Substitutions in a minibinder against a VOC domain-containing protein

Target, a VOC domain-containing protein (possibly one domain of it): MPKMIFVNLPVADLKKSMAFYAAIGFVNNPHFTDDTAACMVWSETIHVMLLTHAKWRTFTARPIPDAGASEVMLALSLDDRAAVDAMNDTAAANGGTADINPVQEHGFMYGRDLTDPDGHVWEAFWMDPAVIPAD

Starting binder, 77 residues: SVEFFKKFISNPKAAKGLVKSMLKSDLFNDEQKEFLKKLLKKVEKGEFKLSDLSDEQFDYMLDFFNREFGPYFSFYR

Predicted complex (target, then binder):
Amino acid sequence: MPKMIFVNLPVADLKKSMAFYAAIGFVNNPHFTDDTAACMVWSETIHVMLLTHAKWRTFTARPIPDAGASEVMLALSLDDRAAVDAMNDTAAANGGTADINPVQEHGFMYGRDLTDPDGHVWEAFWMDPAVIPAD
Amino acid sequence: SVEFFKKFISNPKAAKGLVKSMLKSDLFNDEQKEFLKKLLKKVEKGEFKLSDLSDEQFDYMLDFFNREFGPYFSFYR
């Protein structure tokens, strides 16, 4: 069994967030989705669980941060520079925010950081495979 | 690892990107920046060789690489 990550994110408006994550390329898994939680799949091993605030609070007493505060930034590798740009543009068009940090332009690596509607940070990046040494 | 980094900076695109990133940072003193500017010119002309680096220069370039980019390369090994 490959190891998996499930990232739990508290969201204010579950349906709005489901639409956002679908727009940027996640796929809803309806078997693990109800009116309190939505499973959004990036790959077989990478999942986001969108949780209403009420559902989140059944798991922890830790406070939900304000929209301008972050507990984590999540880095997500993409296939090319154009995909990094597309994800940021789509985020801005669907209730998120593009370019919340300075653009990372290193020639061999390109990154632009975005947020979802609740302020959760995704660091979308591309690494040029040509600079990765064999072995 | 040291061998990984040697292979990485032997690629001209990688070397150019790394040196430009180092010059944009505020981590290096005037002497180090002067060297990096000269190194960038060599890289851009296709003339850079690992033997152009003193041991000290190699070490602070490797340290910067590991600190700034190391985790991202672990996903591609």

The site combines two target loop stretches, Q104 to F108 and D128 to P133 (with a short helical piece at A130 and V131), and the strand residues M109, F125 and M127. Every residue numbered above 100 here belongs to the target. All structures and binding effects below are computed predictions, not measurements.

At the start, binder helix 1 puts F4 and K7 against target P133 and F8 against F108 and V131, with K7 also pairing with D135. Binder N11, K13 and A14 gather around the target's D128 to V131 stretch, and S21 hydrogen bonds to H106. Helix 4 lays F69, Y72, F73 and Y76 across a largely hydrophobic surface.

1. Adding K13I to the binder should leave binding about the same. In helix 2, K13 forms a salt bridge with target D128 and leans on V131, while isoleucine keeps only the V131 contact. The charge pair may be worth little, as is common when water competes for both partners. The starting design remains the running best.

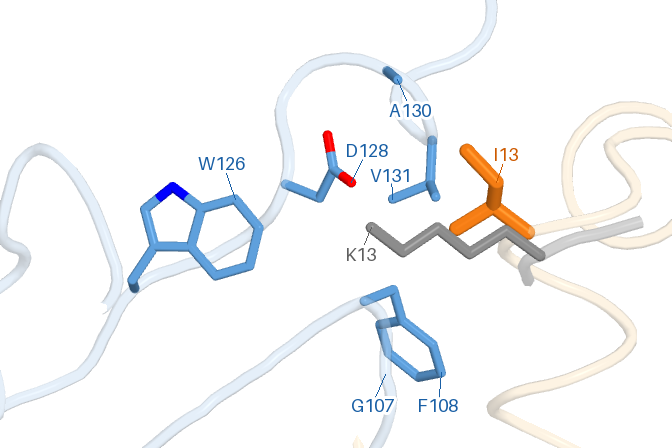
K13I, with the old side chain in gray, the new one in orange, and target residues including D128 and V131 in blue. These views use one predicted model apiece and draw its polar contacts as dashes; a bond that most other predictions lack is treated as absent in the text.

2. In the L18M variant, the binder's predicted hold on the target is essentially unchanged. Leucine and methionine both just graze target F108 from helix 2, so the interface sees little difference. L18 stays.

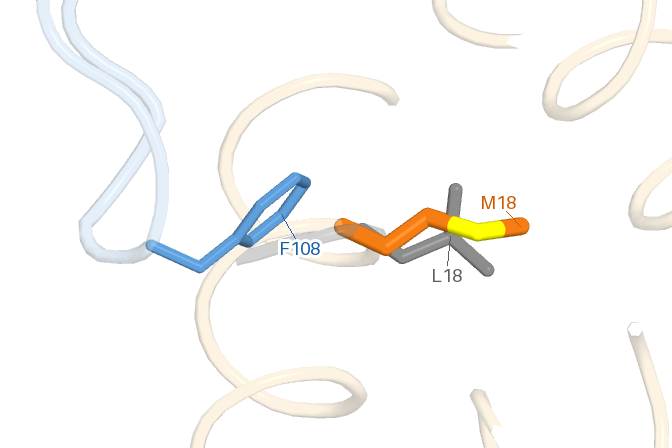
L18M with target F108.

3. Under F58L and E68K together, computed affinity moves upward. Both sit in helix 4. Position 58 has no consistent target contact before or after, while K68 brushes target Q104 and H106, which E68 does not steadily reach. Binder Y72 loses its contact with target M127. Lysine may suit that polar edge better, but neither substitution is tested alone, so neither gets the credit. Both enter the running best.

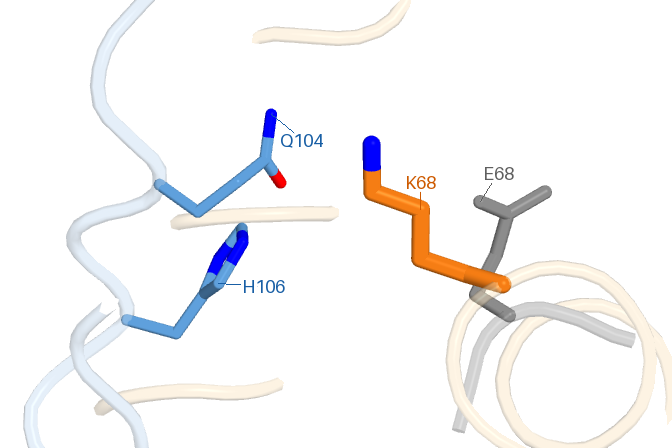
E68K with target Q104 and H106.

4. G17H is likely a major setback. G17 in helix 2 lies just within reach of target H106 and F108, and with histidine there the binder cannot be placed reliably. Glycine's lack of a side chain plausibly lets the helix approach this loop. G17 stays.

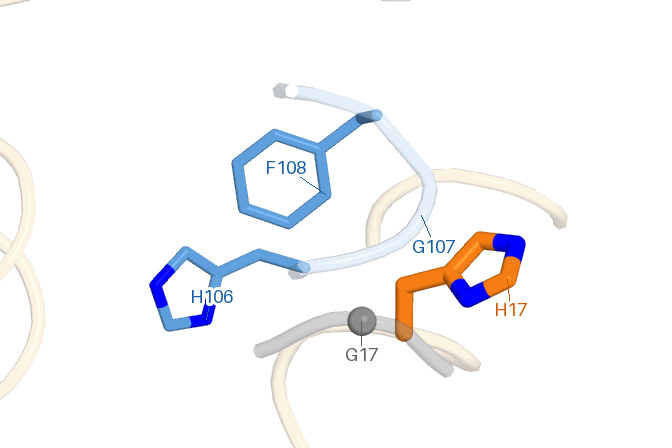
G17H with target H106, G107 and F108.

5. For F69Y, the predicted outcome is a large loss of affinity. F69 in helix 4 nestles against target H106, F108 and M109, whereas the tyrosine variant has no trustworthy bound arrangement. The only addition is a hydroxyl, which suggests a spot too tight or too nonpolar for it. F69 stays.

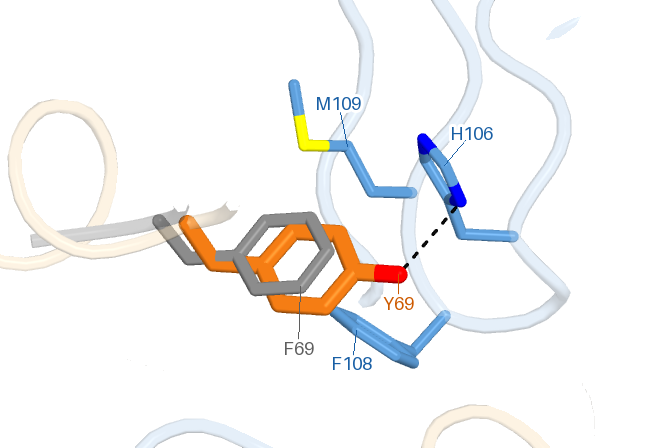
F69Y with target H106, F108 and M109.

6. Adding K7G should make no real difference to binding. In the running best, K7 in helix 1 rests on target P133, which glycine only skims. Elsewhere, binder K13 picks up target G107, F73 picks up I132, and S21 loses its hydrogen bond to H106. The lysine looks dispensable, but the substitution is not kept.

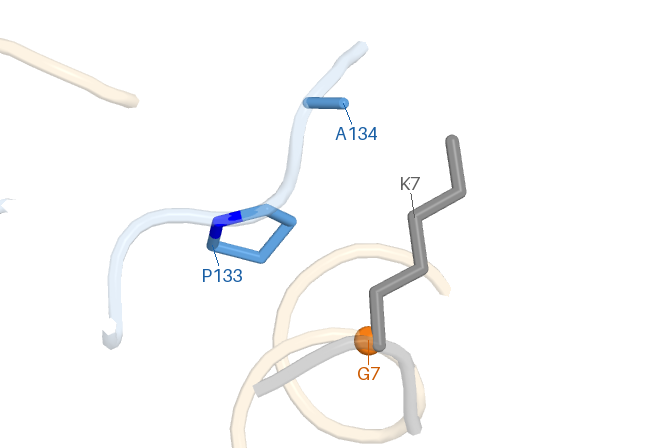
K7G with target P133 and A134.

7. With N11Q and Y76I, the binder's modelled hold is weaker. In the loop after helix 1, N11 hydrogen bonds to the backbone of target A130. The longer glutamine bonds to the V131 backbone instead, and both residues lie against V131. In helix 4, isoleucine retains tyrosine's contact with target I132. Either the shifted bond or the missing ring could be responsible, and both substitutions are dropped.

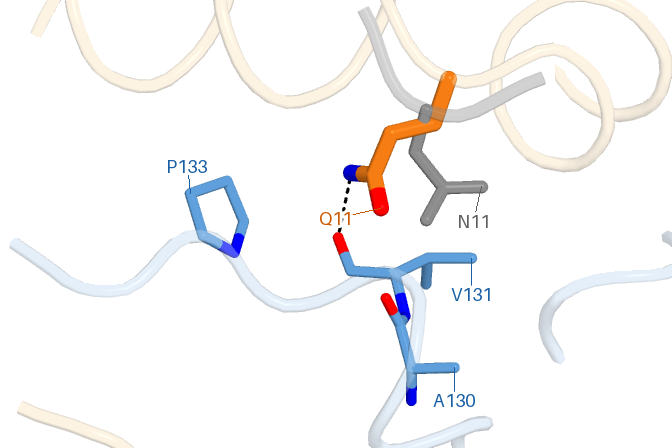
N11Q with target A130, V131 and P133.

8. Under S21T, predicted affinity rises. Serine in helix 2 hydrogen bonds to target H106, and threonine keeps that bond while also pressing against the histidine. Its extra methyl group probably adds close contact without giving up the hydroxyl. T21 joins the running best.

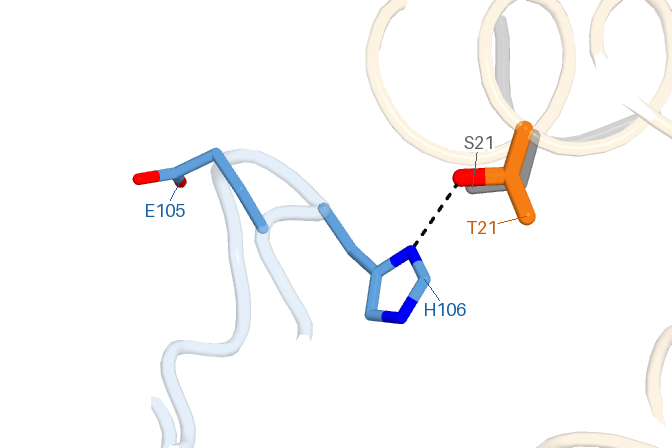
S21T with target E105 and H106.

9. K13I, tried on this updated binder, is likely a wash. The salt bridge to target D128 goes, and isoleucine now touches F108 as well as V131. Nonpolar contact may offset the lost pairing, although round 1 is neutral without the F108 contact. K13 stays.

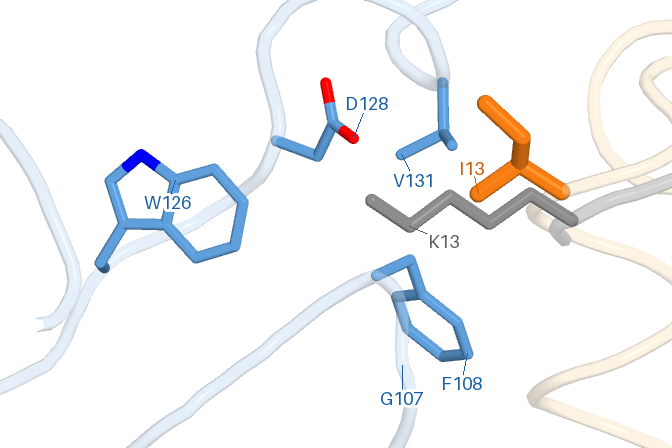
K13I with target F108, D128 and V131.

10. For Y72L with F73G, the prediction is a loss of affinity. Leucine preserves the contacts Y72 makes at this stage with target M109, F125 and M127. Glycine gives up those of F73 with F108 and M127. Binder Y76 gains M127, while F69 loses M109. Stripping a ring from this hydrophobic patch is the likelier cause, though the round does not isolate it. Neither helix 4 substitution is kept.

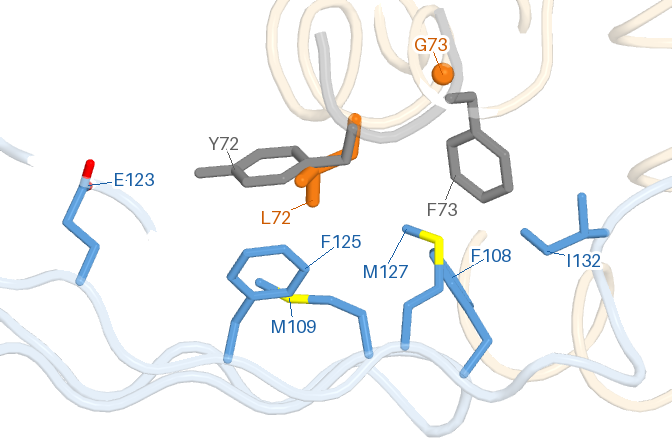
Y72L and F73G with target F108, M109, F125 and M127.

11. Adding A14L should make binding much weaker. A14 in helix 2 sits against target V131. Leucine also reaches F108, and binder F73 gains V131, but N11 loses its backbone hydrogen bond to A130, and both N11 and K13 come off V131. The larger side chain seems to wedge its neighbours away from the target. A14 stays.

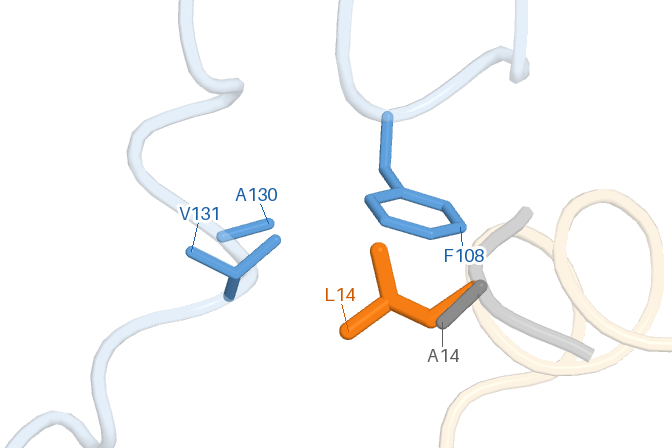
A14L with target F108, A130 and V131.

12. In the F75P variant, the binder's hold is predicted to be stronger. Neither residue makes lasting contact with the target, yet binder F73 gains target V131 and Y76 gains M127. Proline restricts the backbone, and near the end of helix 4 it may settle the flanking rings into a better position. P75 is carried forward.

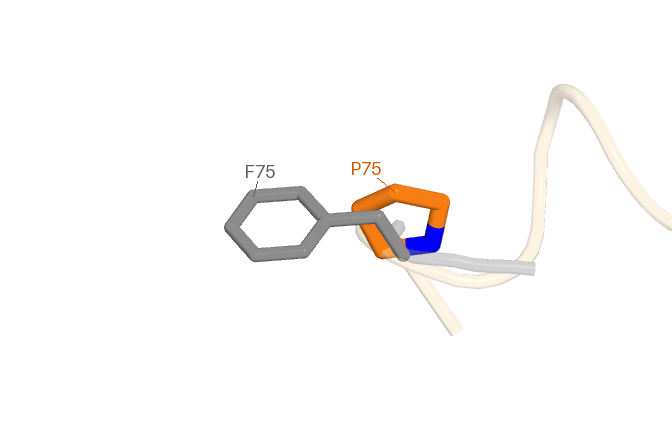
F75P, with no target residue near enough to be drawn.

13. Under K13M and G17Y, computed affinity falls sharply. Methionine loses the salt bridge to target D128 and only grazes D128, A130 and V131. Tyrosine lies against target H106, G107 and F108, while binder N11 loses V131. Despite the new contacts, bulk at position 17 may displace helix 2, which would fit round 4, but K13M could contribute too. Both are dropped.

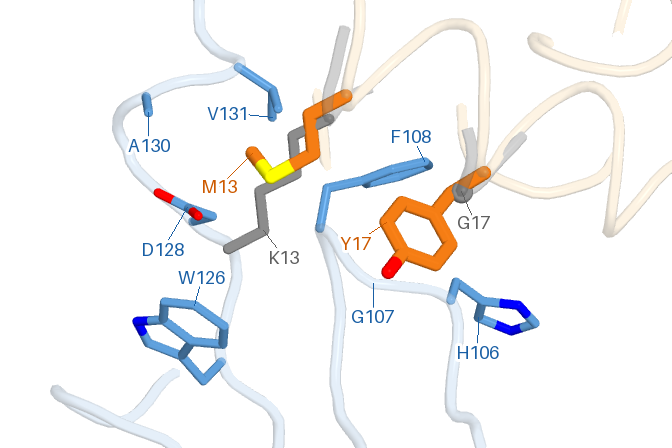
K13M and G17Y with target H106, G107, F108, D128 and V131.

14. K7H is expected to be a large setback. Histidine rests on target P133 as lysine does. Further off, binder K13 loses target V131, Y76 loses M127, and F73 gains I132. Since glycine is tolerated here, the trouble probably comes from introducing histidine, though these contacts do not explain the size of the loss. K7 stays.

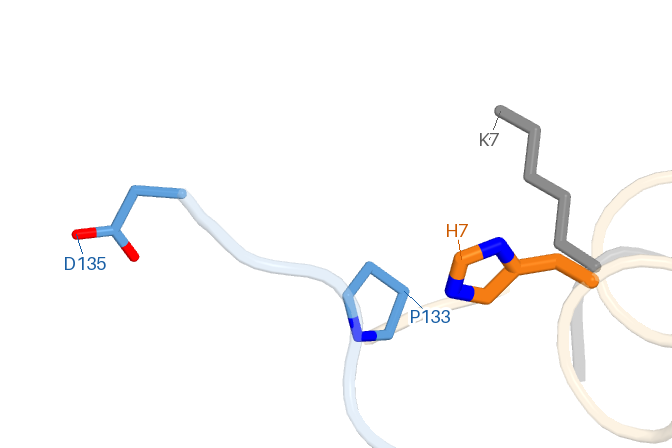
K7H with target P133 and D135.

15. For A14F, the predicted outcome is lower affinity. Phenylalanine adds target F108 to alanine's V131 contact. Binder F8 shifts from F108 to I132 and P133, F4 loses P133, and F73 loses V131. As with leucine, a bigger residue appears to disturb the surrounding fit. The penalty is smaller than leucine's, so size alone is not the explanation. A14 stays.

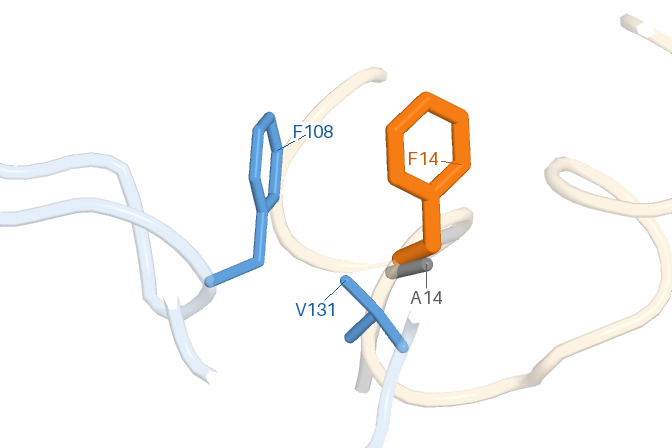
A14F with target F108 and V131.

16. Adding Y60W should leave binding much as it is. This helix 4 position makes no sustained target contact with either ring, so the larger one presumably has nothing to engage. The running best is unchanged.

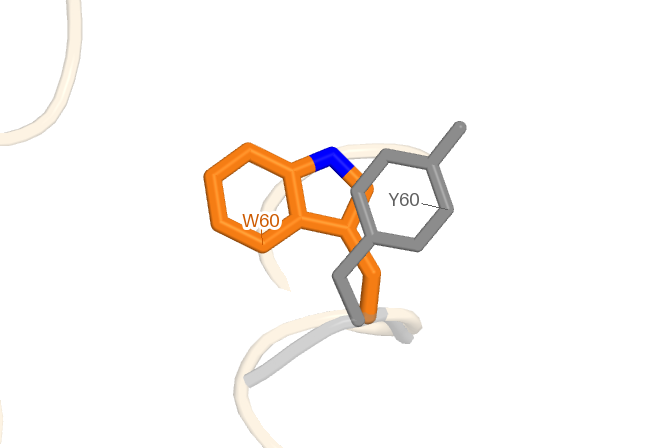
Y60W, with no target residue within drawing range.

17. In the variant with K13I and E34K, the modelled hold is about the same. Isoleucine again trades target D128 for F108 while keeping V131. Position 34, in helix 3, stays off the interface with either charge. Neither substitution is carried forward.

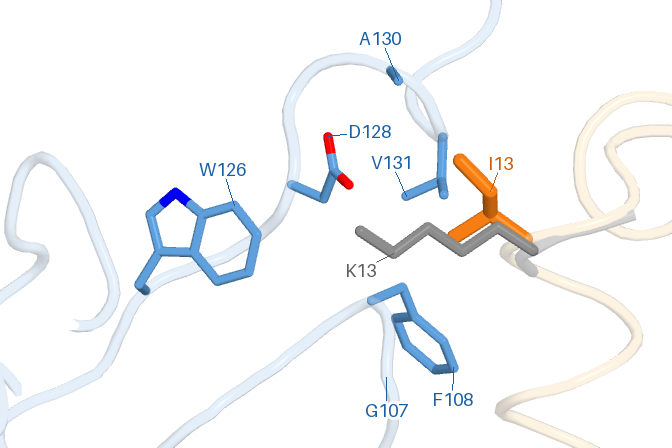
K13I with target residues including F108, D128 and V131.

18. Under F4S and Y76F, predicted affinity drops steeply. F4 in helix 1 covers target P133, which serine scarcely reaches. Y76 lies on target M127 and I132, but F76 holds neither. Binder N11 and K13 also lose V131, and K13 no longer lies against D128. This whole side of the interface seems to loosen, though the two effects cannot be separated. F4 and Y76 stay.

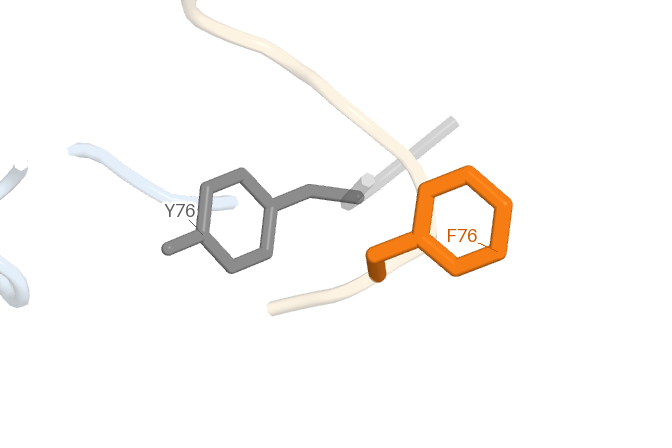
Y76F, with the old binder laid onto the new pose and no target residue close enough to be drawn.

19. L18I with F69Y is likely a severe setback. Isoleucine, like leucine, only brushes target F108. Y69 keeps H106 and F108 and adds a hydrogen bond to H106, but loses M109. Binder K68 loses the hydrogen bond it now makes to target Q104, F73 loses V131, and Y76 loses M127. Round 5 makes F69Y the main suspect, and the new bond apparently cannot pay for the disrupted fit. Both substitutions are dropped.

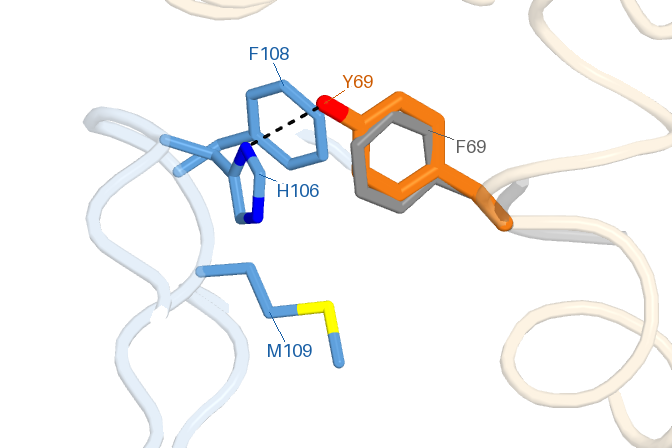
F69Y with target H106, F108 and M109.

The best design overall comes from round 12. It carries S21T, F58L, E68K and F75P, has a confidently modelled interface, and is predicted to bind far better than the start.

Final binder: SVEFFKKFISNPKAAKGLVKTMLKSDLFNDEQKEFLKKLLKKVEKGEFKLSDLSDEQLDYMLDFFNRKFGPYFSPYR

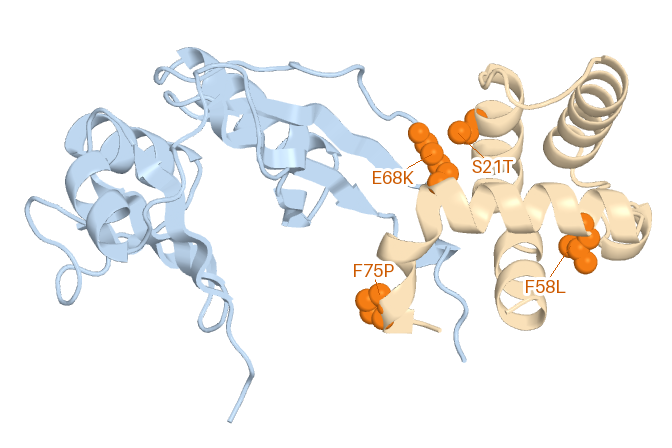
The whole final complex, with the target in pale blue, the binder in pale orange, and the side chains that differ from the start as orange spheres.

The predictions favor a binder that covers target F108, M109, F125, M127 and V131 to P133 with hydrophobic side chains, here the rings of F4, F8, F69, Y72, F73 and Y76. The clearest preference is for phenylalanine over tyrosine at binder position 69. Support for F4, Y72, F73 and Y76 comes from contacts and paired substitutions, and F8 is untested.

Around that patch, the models favor threonine at binder position 21 against target H106, and they retain N11 bonded to the A130 backbone. They also favor K68, facing target Q104, together with L58, and proline at 75, which seems to act indirectly. Binder position 13 accepts lysine or isoleucine, so its salt bridge appears optional.

The predictions argue against enlarging binder A14 or G17, adding a hydroxyl to F69, or putting histidine at position 7. On this target, a side chain that gains contacts of its own can still lower predicted affinity if its neighbours lose theirs.